# Side-chain swaps in a nanobody against 5-formyltetrahydrofolate cyclo-ligase

The target was a bacterial 5-formyltetrahydrofolate cyclo-ligase, an enzyme of folate metabolism. Its site consisted mostly of loops, with some strand and helix residues.

Target sequence: MDKAEARRTALAARDEAHDPERDRFAQARLRTALAPLAGRPIAGFLPIGTEIDPLPIMAELATEGPVGVPITPSLGHPLSFRAWTPETPLIDGKFGTRWPAEGDEVVPEVLIVPLVGFDRAGNRLGYGGGFYDRTLEALRAVRPTVAVGYAYAAQELEELPLEPTDQPLDAIVTEAETLRFT

Starting nanobody: EVQLVESGGGLVQPGGSLRLSCAASGFTFGSYWMSWVRQAPGKGLEWVAVISKDGSETDYVDSVKGRFTISRDNAKKSLYLQMNSLRAEDTAVYYCARLAPGSTIPRMTFDVRGQGTLVTVSS

Structure prediction before any mutation:
């Protein structure tokens, strides 16, 4: 299965799984997984389409320490992150992105990572832009950086097409379970 | 049926130029973001350039900025890549790609890709 076919399969499964009740169960698991890390600089993401929703947990974490959301650079660059709270005004960015109008840069020690697919070995299939791989590589070159994948259980694939540049996850949280690696 | 057909590849010396074209059919071309992606021998796919629906926004990978220009003609349902000052590292199969609806830059995904056109930059 090539990456494009794997993405189509996983995104179809995500569309079918997308559900507020699954989000609520996944949020409970994400809260537990991130509780020991509260207060550290954390990057979340603003969900698009049928992505699983981390926002309630990001809001809780923002009362404990800095929480950032992606600011999209040019192609081939790592992401940067800008401070976010539930009250932060968002503006339209380039190519359909949205991000905070203002805020300090957040250099995360922990990332909640969106993904298209994953396996039980902790490999992930991203969207194809390579932004999170470049971001994790850059952050991990400076300090230990924890990557927590966040997805619906249905996005699990039996075999993932992998590349040498793929950055590993430390954990994957779904509505059904938390998988830890290392 | 949705199709993307690339042309204009070939063998060129370093410093040379090529213009790639992509003919689109089977969908409303002007309703989609479009991209060029490439695959060098033994490497994965790399996003080279992206262009918005009306052509008003473009972005490029750093290695091609100032040398490559993405453009589109919605009336002709065509996407173009002007490649100047070509280097050996530009050798790759170049694919025309339609971005999936709802894509954003951190979450770019194509849902249709052509068969590709080979560009070889060699003395």
């Amino acid at each position: 299965m090539d990456k494009a076919e794997a993405r189509r399969t996983a995104l179809a499964a995500r569309d079918e799984a997308h559900d507020p009740e699954r989000d609520r169960f996944a949020q409970a698991r994400l809260r537990t997984a991130l509780a020991p890390l509260a207060g550290r600089p954390i990057a979340g993401f603003l969900p698009i389409g049928t992505e699983i929703d981390p926002l309630p947990i990001m809001a809780e974490l923002a009362t404990e320490g800095p929480v950032g959301v992606p600011i999209t650079p040019s192609l081939g660059h790592p992401l940067s992150f800008r401070a976010w709270t539930p009250e932060t005004p968002l503006i339209d960015g380039k190519f359909g992105t949205r991000w905070p109008a203002e805020g300090d840069e957040v250099v995360p020690e922990v990332l909640i990572v969106p993904l298209v697919g994953f396996d039980r070995a902790g490999n992930r299939l991203g969207y194809g832009g390579g932004f999170y791989d470049r971001t994790l590589e850059a952050l991990r070159a400076v300090r230990p950086t924890v990557a927590v994948g966040y997805a619906y259980a249905a996005q699990e694939l039996e075999e993932l097409p992998l590349e040498p540049t793929d950055q590993p996850l430390d954990a994957i949280v779904t509505e059904a379970e938390t998988l830890r690696f290392t | 049926e949705v199709q993307l057909v690339e042309s204009g590849g070939g063998l060129v010396q370093p410093g040379g130029s090529l213009r790639l074209s992509c003919a689109a059919s089977g969908f409303t071309f002007g309703s989609y973001w479009m991209s060029w992606v490439r695959q060098a021998p033994g490497k994965g796919l790399e996003w080279v350039a992206v262009i918005s629906k009306d052509g008003s926004e473009t972005d490029y990978v750093d290695s091609v900025k100032g040398r490559f220009t993405i453009s589109r003609d919605n009336a002709k349902k065509s996407l173009y890549l002007q490649m100047n000052s070509l280097r050996a590292e530009d050798t790759a199969v170049y694919y025309c790609a339609r971005l999936a609806p709802g894509s954003t830059i951190p979450r770019m995904t194509f849902d249709v890709r052509g068969q590709g056109t080979l560009v070889t930059v060699s003395s």

All structures and all shifts in binding described here came from computation, and none was checked by experiment. Each step made one or two swaps in the parent, the best design up to that point. Residues are numbered sequentially along each chain, without an antibody numbering scheme.

## 1. I105H and M108Y

With I105H and M108Y in CDR3, the design ranked lower and was dropped. I105 had packed against target T72, F95 and F131, and M108 against target L75. In a shifted pose, H105 only grazed target L46, E51 and T97, while Y108 brushed target Y127 to G129. Lost hydrophobic packing was a likely cause, though neither swap was tested alone.

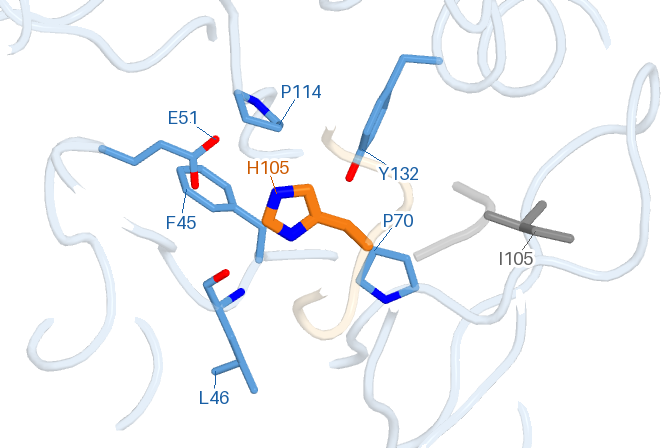
I105H near target L46 and E51, with the old binder laid onto the new pose, the old side chain gray, the new one orange and target residues blue. Here and below, any dashes link polar atoms that lie close in one sampled model; the description keeps to bonds found in a majority of the models.

## 2. T58I

T58I in CDR2 left predicted affinity about the same, and the parent stayed. Threonine and isoleucine both lay at the fringe of target F95, so the added hydrophobic surface probably had little to cover.

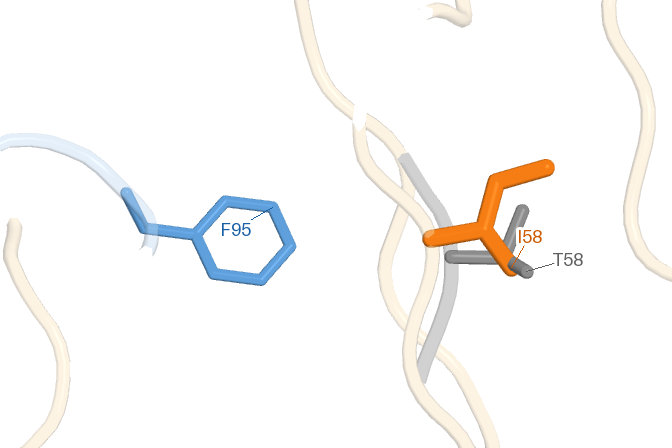
T58I beside target F95.

## 3. V50Y

Computed binding went down with V50Y in CDR2, and the swap was discarded. Tyrosine kept valine's contact with target F95 and also reached L75. However, binder D59 lost its packing with target L75, binder K65 its hydrogen bond to target S74, and binder P106 its contact with target T72. The large ring may have crowded its neighbours.

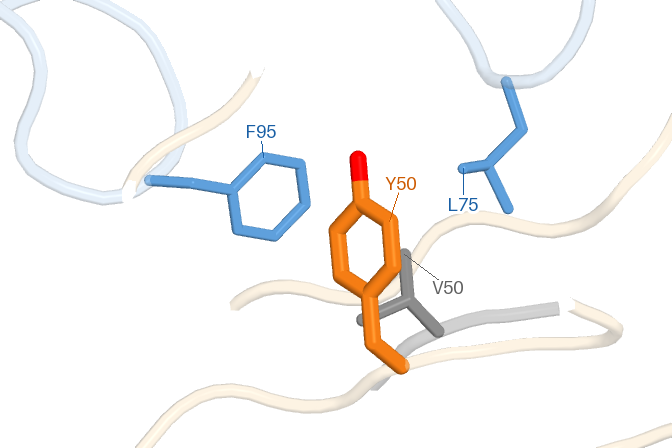
V50Y with target L75 and F95.

## 4. T104Y and I105V

The CDR3 pair T104Y and I105V was predicted to destabilize the complex and was not kept. T104 had rested on target T97, whereas Y104 also covered I48, F95 and G96. V105 retained isoleucine's partners. The broader contacts did not explain the decline, and either swap could have caused it.

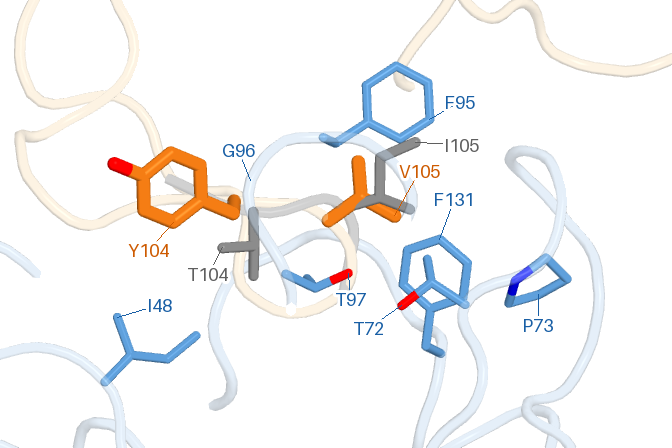
T104Y and I105V among target I48, T72, F95, T97 and F131.

## 5. S52Y and I105Y

Combining S52Y in CDR2 with I105Y in CDR3 made little difference to the ranking, so the parent stood. Y52 met target F95 as serine had. Y105 kept isoleucine's contacts, added target P73 and L75, and hydrogen-bonded to the L75 backbone. There appeared to be room for a ring at 105, although the pair brought no net benefit.

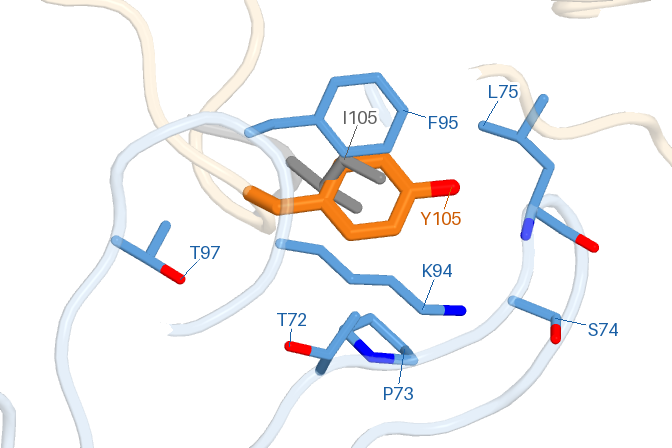
I105Y among target T72, P73, L75 and F95.

## 6. I105M and R107Q

The design carrying I105M and R107Q in CDR3 ranked about level with the parent and was set aside. Methionine held target T72 and F95 but traded F131 for S74 and L75. R107 had formed a salt bridge with target E51 and a hydrogen bond to the target L46 backbone. Neutral glutamine lost both, yet hydrogen-bonded to E51 and still lay against target I48 and Y127. Either both swaps were mild or their effects cancelled.

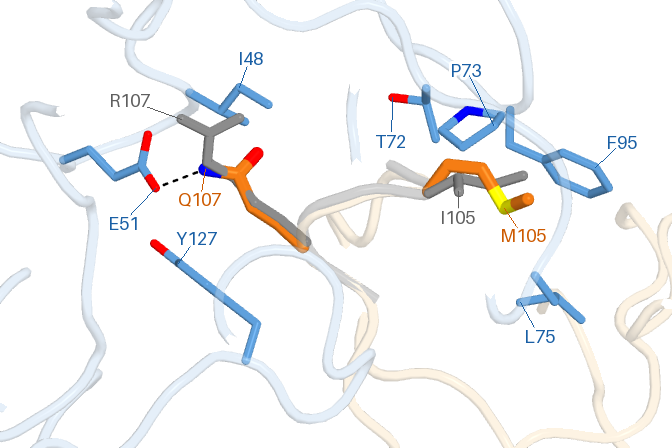
I105M and R107Q with target I48, E51, L75, F95 and Y127.

## 7. T58L

Computed binding hardly moved with T58L, and threonine was retained. Like the residue it replaced, leucine only skimmed target F95, again suggesting that this CDR2 side chain contributed little to the interface.

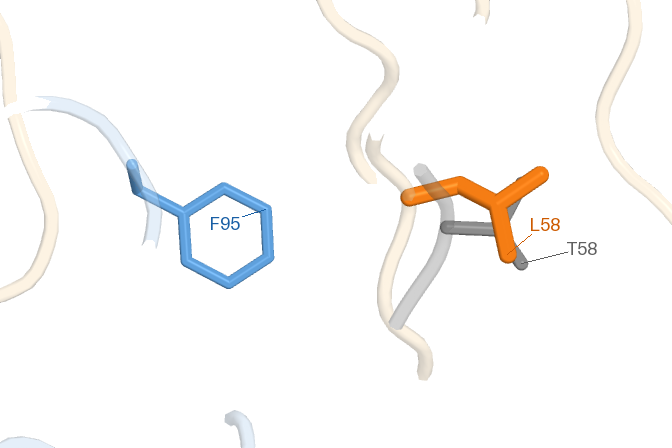
T58L next to target F95.

## 8. V50I and I105L

Predicted affinity rose with V50I in CDR2 and I105L in CDR3, and this design became the parent. I50 touched target F95 just as valine had. L105 kept target T72, F95 and F131, added L75 and K94, and formed a backbone-to-backbone hydrogen bond with F95. Leucine branches farther from the main chain than isoleucine, which may have let the loop settle closer. This step alone could not divide the credit.

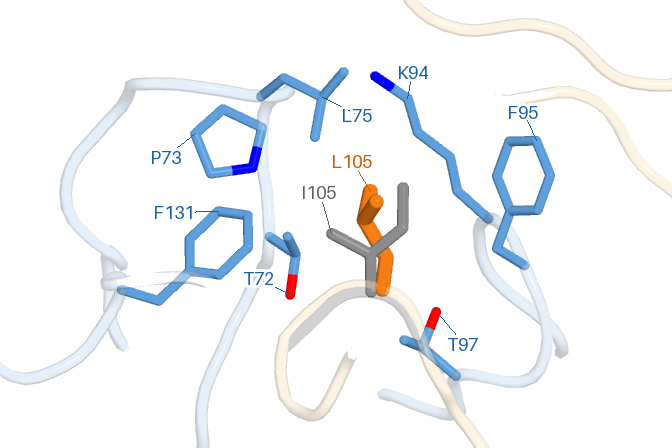
I105L among target T72, L75, K94, F95 and F131.

## 9. E57D

E57D in CDR2 was neither superior nor inferior by the score, so glutamate stayed. E57 had packed against target F95 and hydrogen-bonded to its backbone. The shorter aspartate lost that bond but lay against target K94 and F95. Keeping a negative charge near the lysine may have been sufficient.

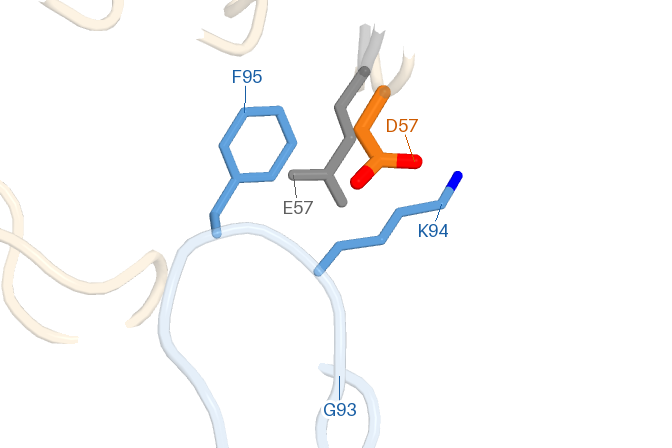
E57D with target G93, K94 and F95.

## 10. W33I

W33I in CDR1 ranked higher and was carried forward. Tryptophan and isoleucine both contacted target F95, so the visible changes lay elsewhere. Binder E57 gained packing with target K94, binder T104 a hydrogen bond to the F95 backbone, and binder P106 contact with target L79, while binder L105 lost target L75 and K94. A smaller hydrophobic residue possibly let the loops fit better around F95.

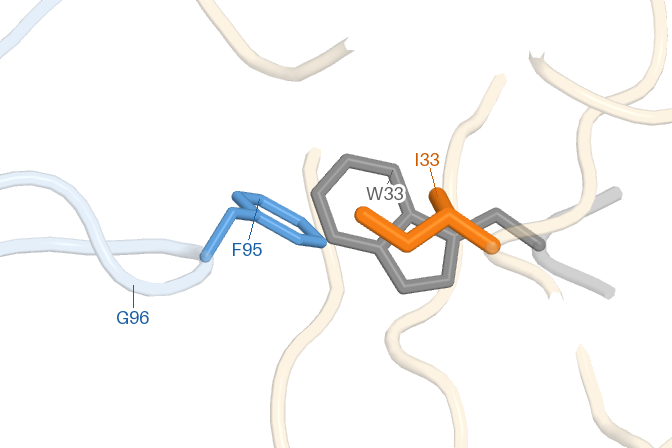
W33I beside target F95 and G96.

## 11. T58S

Predicted affinity held roughly steady with T58S, which was not adopted. Both residues made only glancing contact with target K94 and F95. Removing a methyl group here seemed to matter as little as adding bulk had.

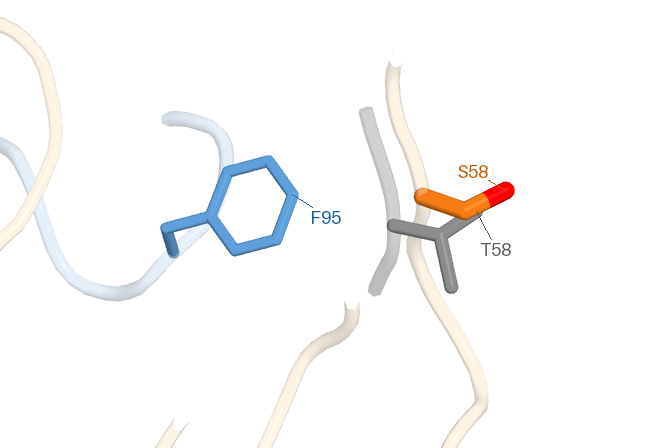
T58S near target F95.

## 12. S52R

S52R in CDR2 produced a near tie, leaving the parent in place. Arginine kept serine's contact with target F95. Binder D59 and K65 gained hydrogen bonds to target S74, while CDR3 lost packing with target P114 and Y127 and a backbone bond to G128. These changes may have offset each other.

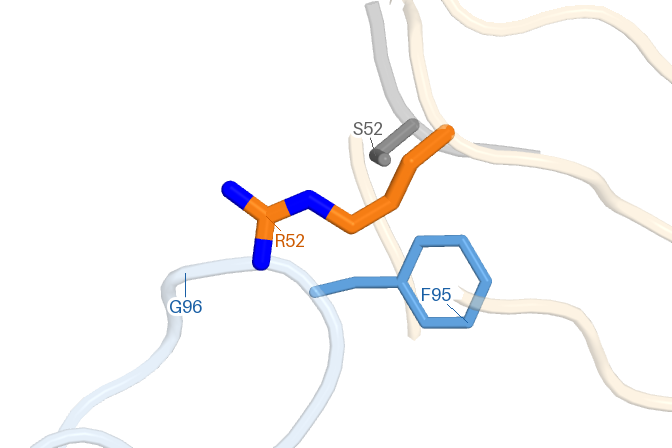
S52R with target F95 and G96.

## 13. I50V

The reversion I50V left computed binding essentially unchanged, and I50 remained. Either side chain packed against target F95. Since the extra carbon seemed dispensable, I105L was the likelier source of the gain in step 8, although this comparison was made with W33I already present.

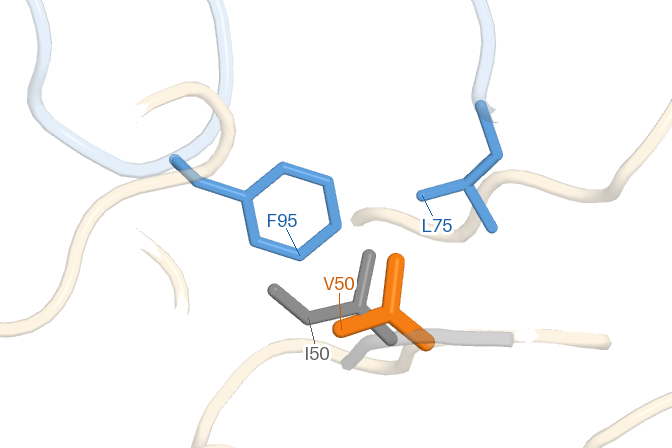
I50V beside target L75 and F95.

## 14. E57R

Predicted affinity fell with E57R, and the swap was rejected. Glutamate had packed against target K94 and F95 and bonded to the F95 backbone. Arginine replaced all of this with a hydrogen bond to the target G93 backbone, and binder T104 and M108 lost hydrogen bonds too. A long, positive side chain was probably a poor neighbour for the target's lysine.

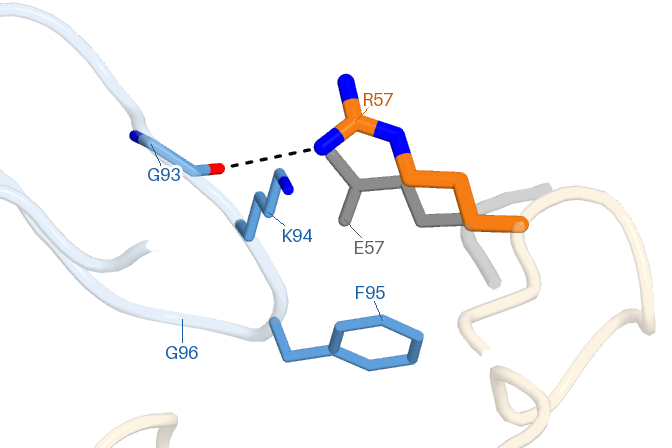
E57R with target G93, K94, F95 and G96.

## 15. F110L

F110L in CDR3 was predicted to stabilize the complex and joined the parent. Phenylalanine had only brushed target A4, and leucine made no lasting target contact, so direct contacts did not explain the gain. New packing appeared between binder I50 and target L75, binder R107 and target E51, and binder M108 and target F131, although other CDR3 contacts were lost. The effect may have come through loop shape.

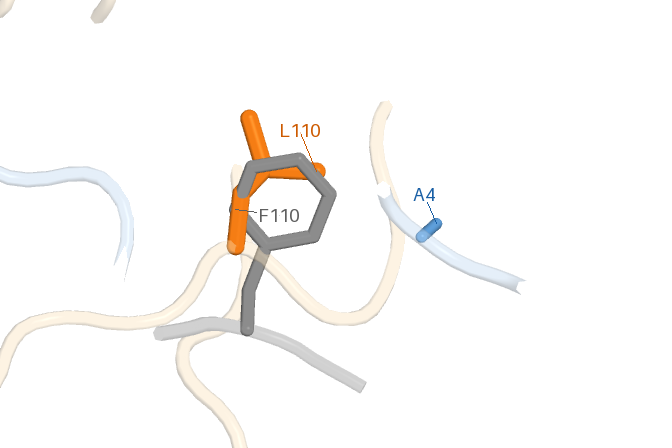
F110L and target A4.

## 16. E57D

Repeated on the updated parent, E57D again ranked about the same and was not kept. This time aspartate preserved both the packing with target K94 and F95 and the bond to the F95 backbone. The two acids appeared interchangeable.

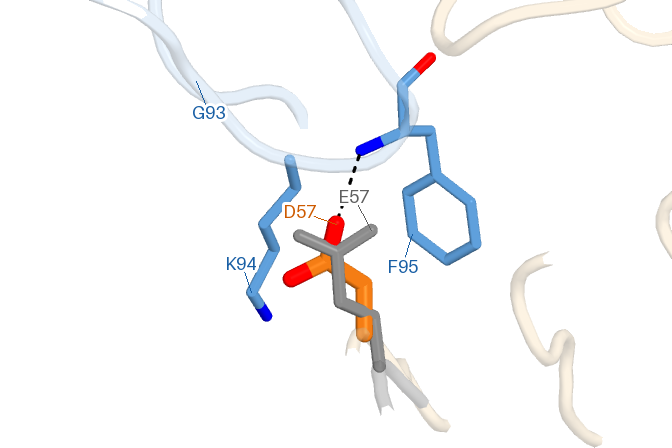
E57D alongside target G93, K94 and F95.

## 17. E57L and T104Y

E57L in CDR2 with T104Y in CDR3 was far inferior by the score, and the parent was retained. Leucine still touched target F95 but lost glutamate's hydrogen bond to it and the contact with target K94. Binder T58 also lost its backbone bond to K94, which now formed a salt bridge with binder D59. Y104 pressed on target I48 and G96, which threonine had only grazed. Both swaps were suspects, since removing the acid at 57 and placing tyrosine at 104 had each featured in an earlier decline.

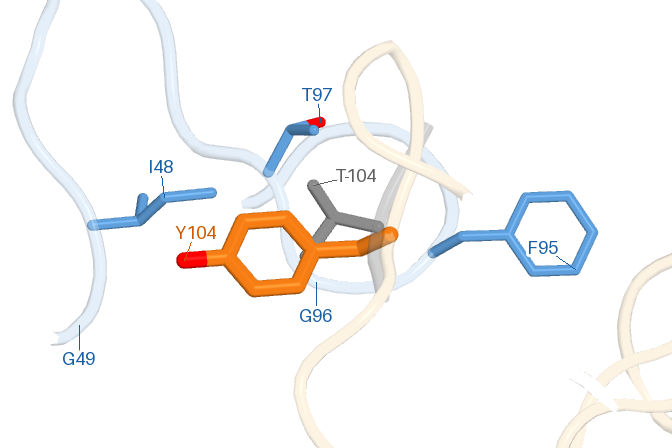
T104Y among target I48, F95, G96 and T97.

## The best design

The best design came from step 15 and carried W33I, V50I, I105L and F110L. It ranked far higher than the start, and its interface was predicted with confidence.

Final sequence: EVQLVESGGGLVQPGGSLRLSCAASGFTFGSYIMSWVRQAPGKGLEWVAIISKDGSETDYVDSVKGRFTISRDNAKKSLYLQMNSLRAEDTAVYYCARLAPGSTLPRMTLDVRGQGTLVTVSS

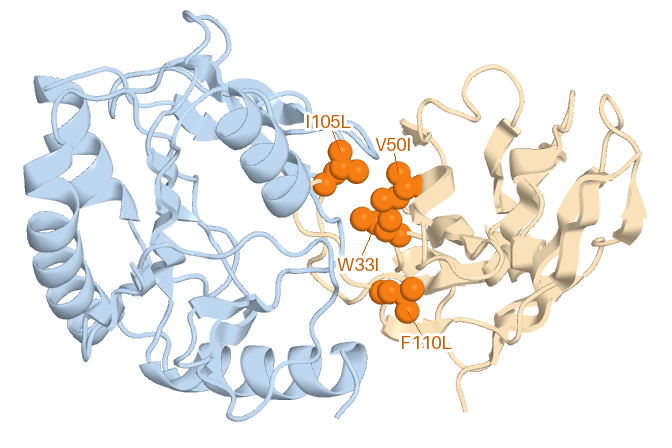
The whole final complex, with the target pale blue, the binder pale orange and side chains that differ from the start as orange spheres.

## What the predictions favored

The modelled interface centred on target F95, surrounded by binder I33, I50, S52, E57 and L105. The predictions favored moderately sized aliphatic residues here: isoleucine over tryptophan at 33, valine or isoleucine at 50, and probably leucine at 105, which also reached target P73, L75 and F131. At binder position 57 they favored an acid of either length beside target K94.

CDR3 supplied much of the remaining interface. Binder P106 packed against target P73, L79 and F131, and binder M108 and T109 hydrogen-bonded to the target backbone from Y127 to G129. Binder R107 paired with target E51, although glutamine was tolerated alongside I105M. Binder W47, D59 and D62 bonded to target G128, L75 and H77 respectively, but were never varied. Leucine was preferred to phenylalanine at binder position 110 despite lacking steady contact, while swaps at 52 and 58 offered little.

In the binder, the predictions argued against tyrosine at 50 and arginine at 57. With less certainty, because they were tried only in pairs, the other choices to avoid were leucine at 57, tyrosine at 104, and histidine at 105 together with tyrosine at 108.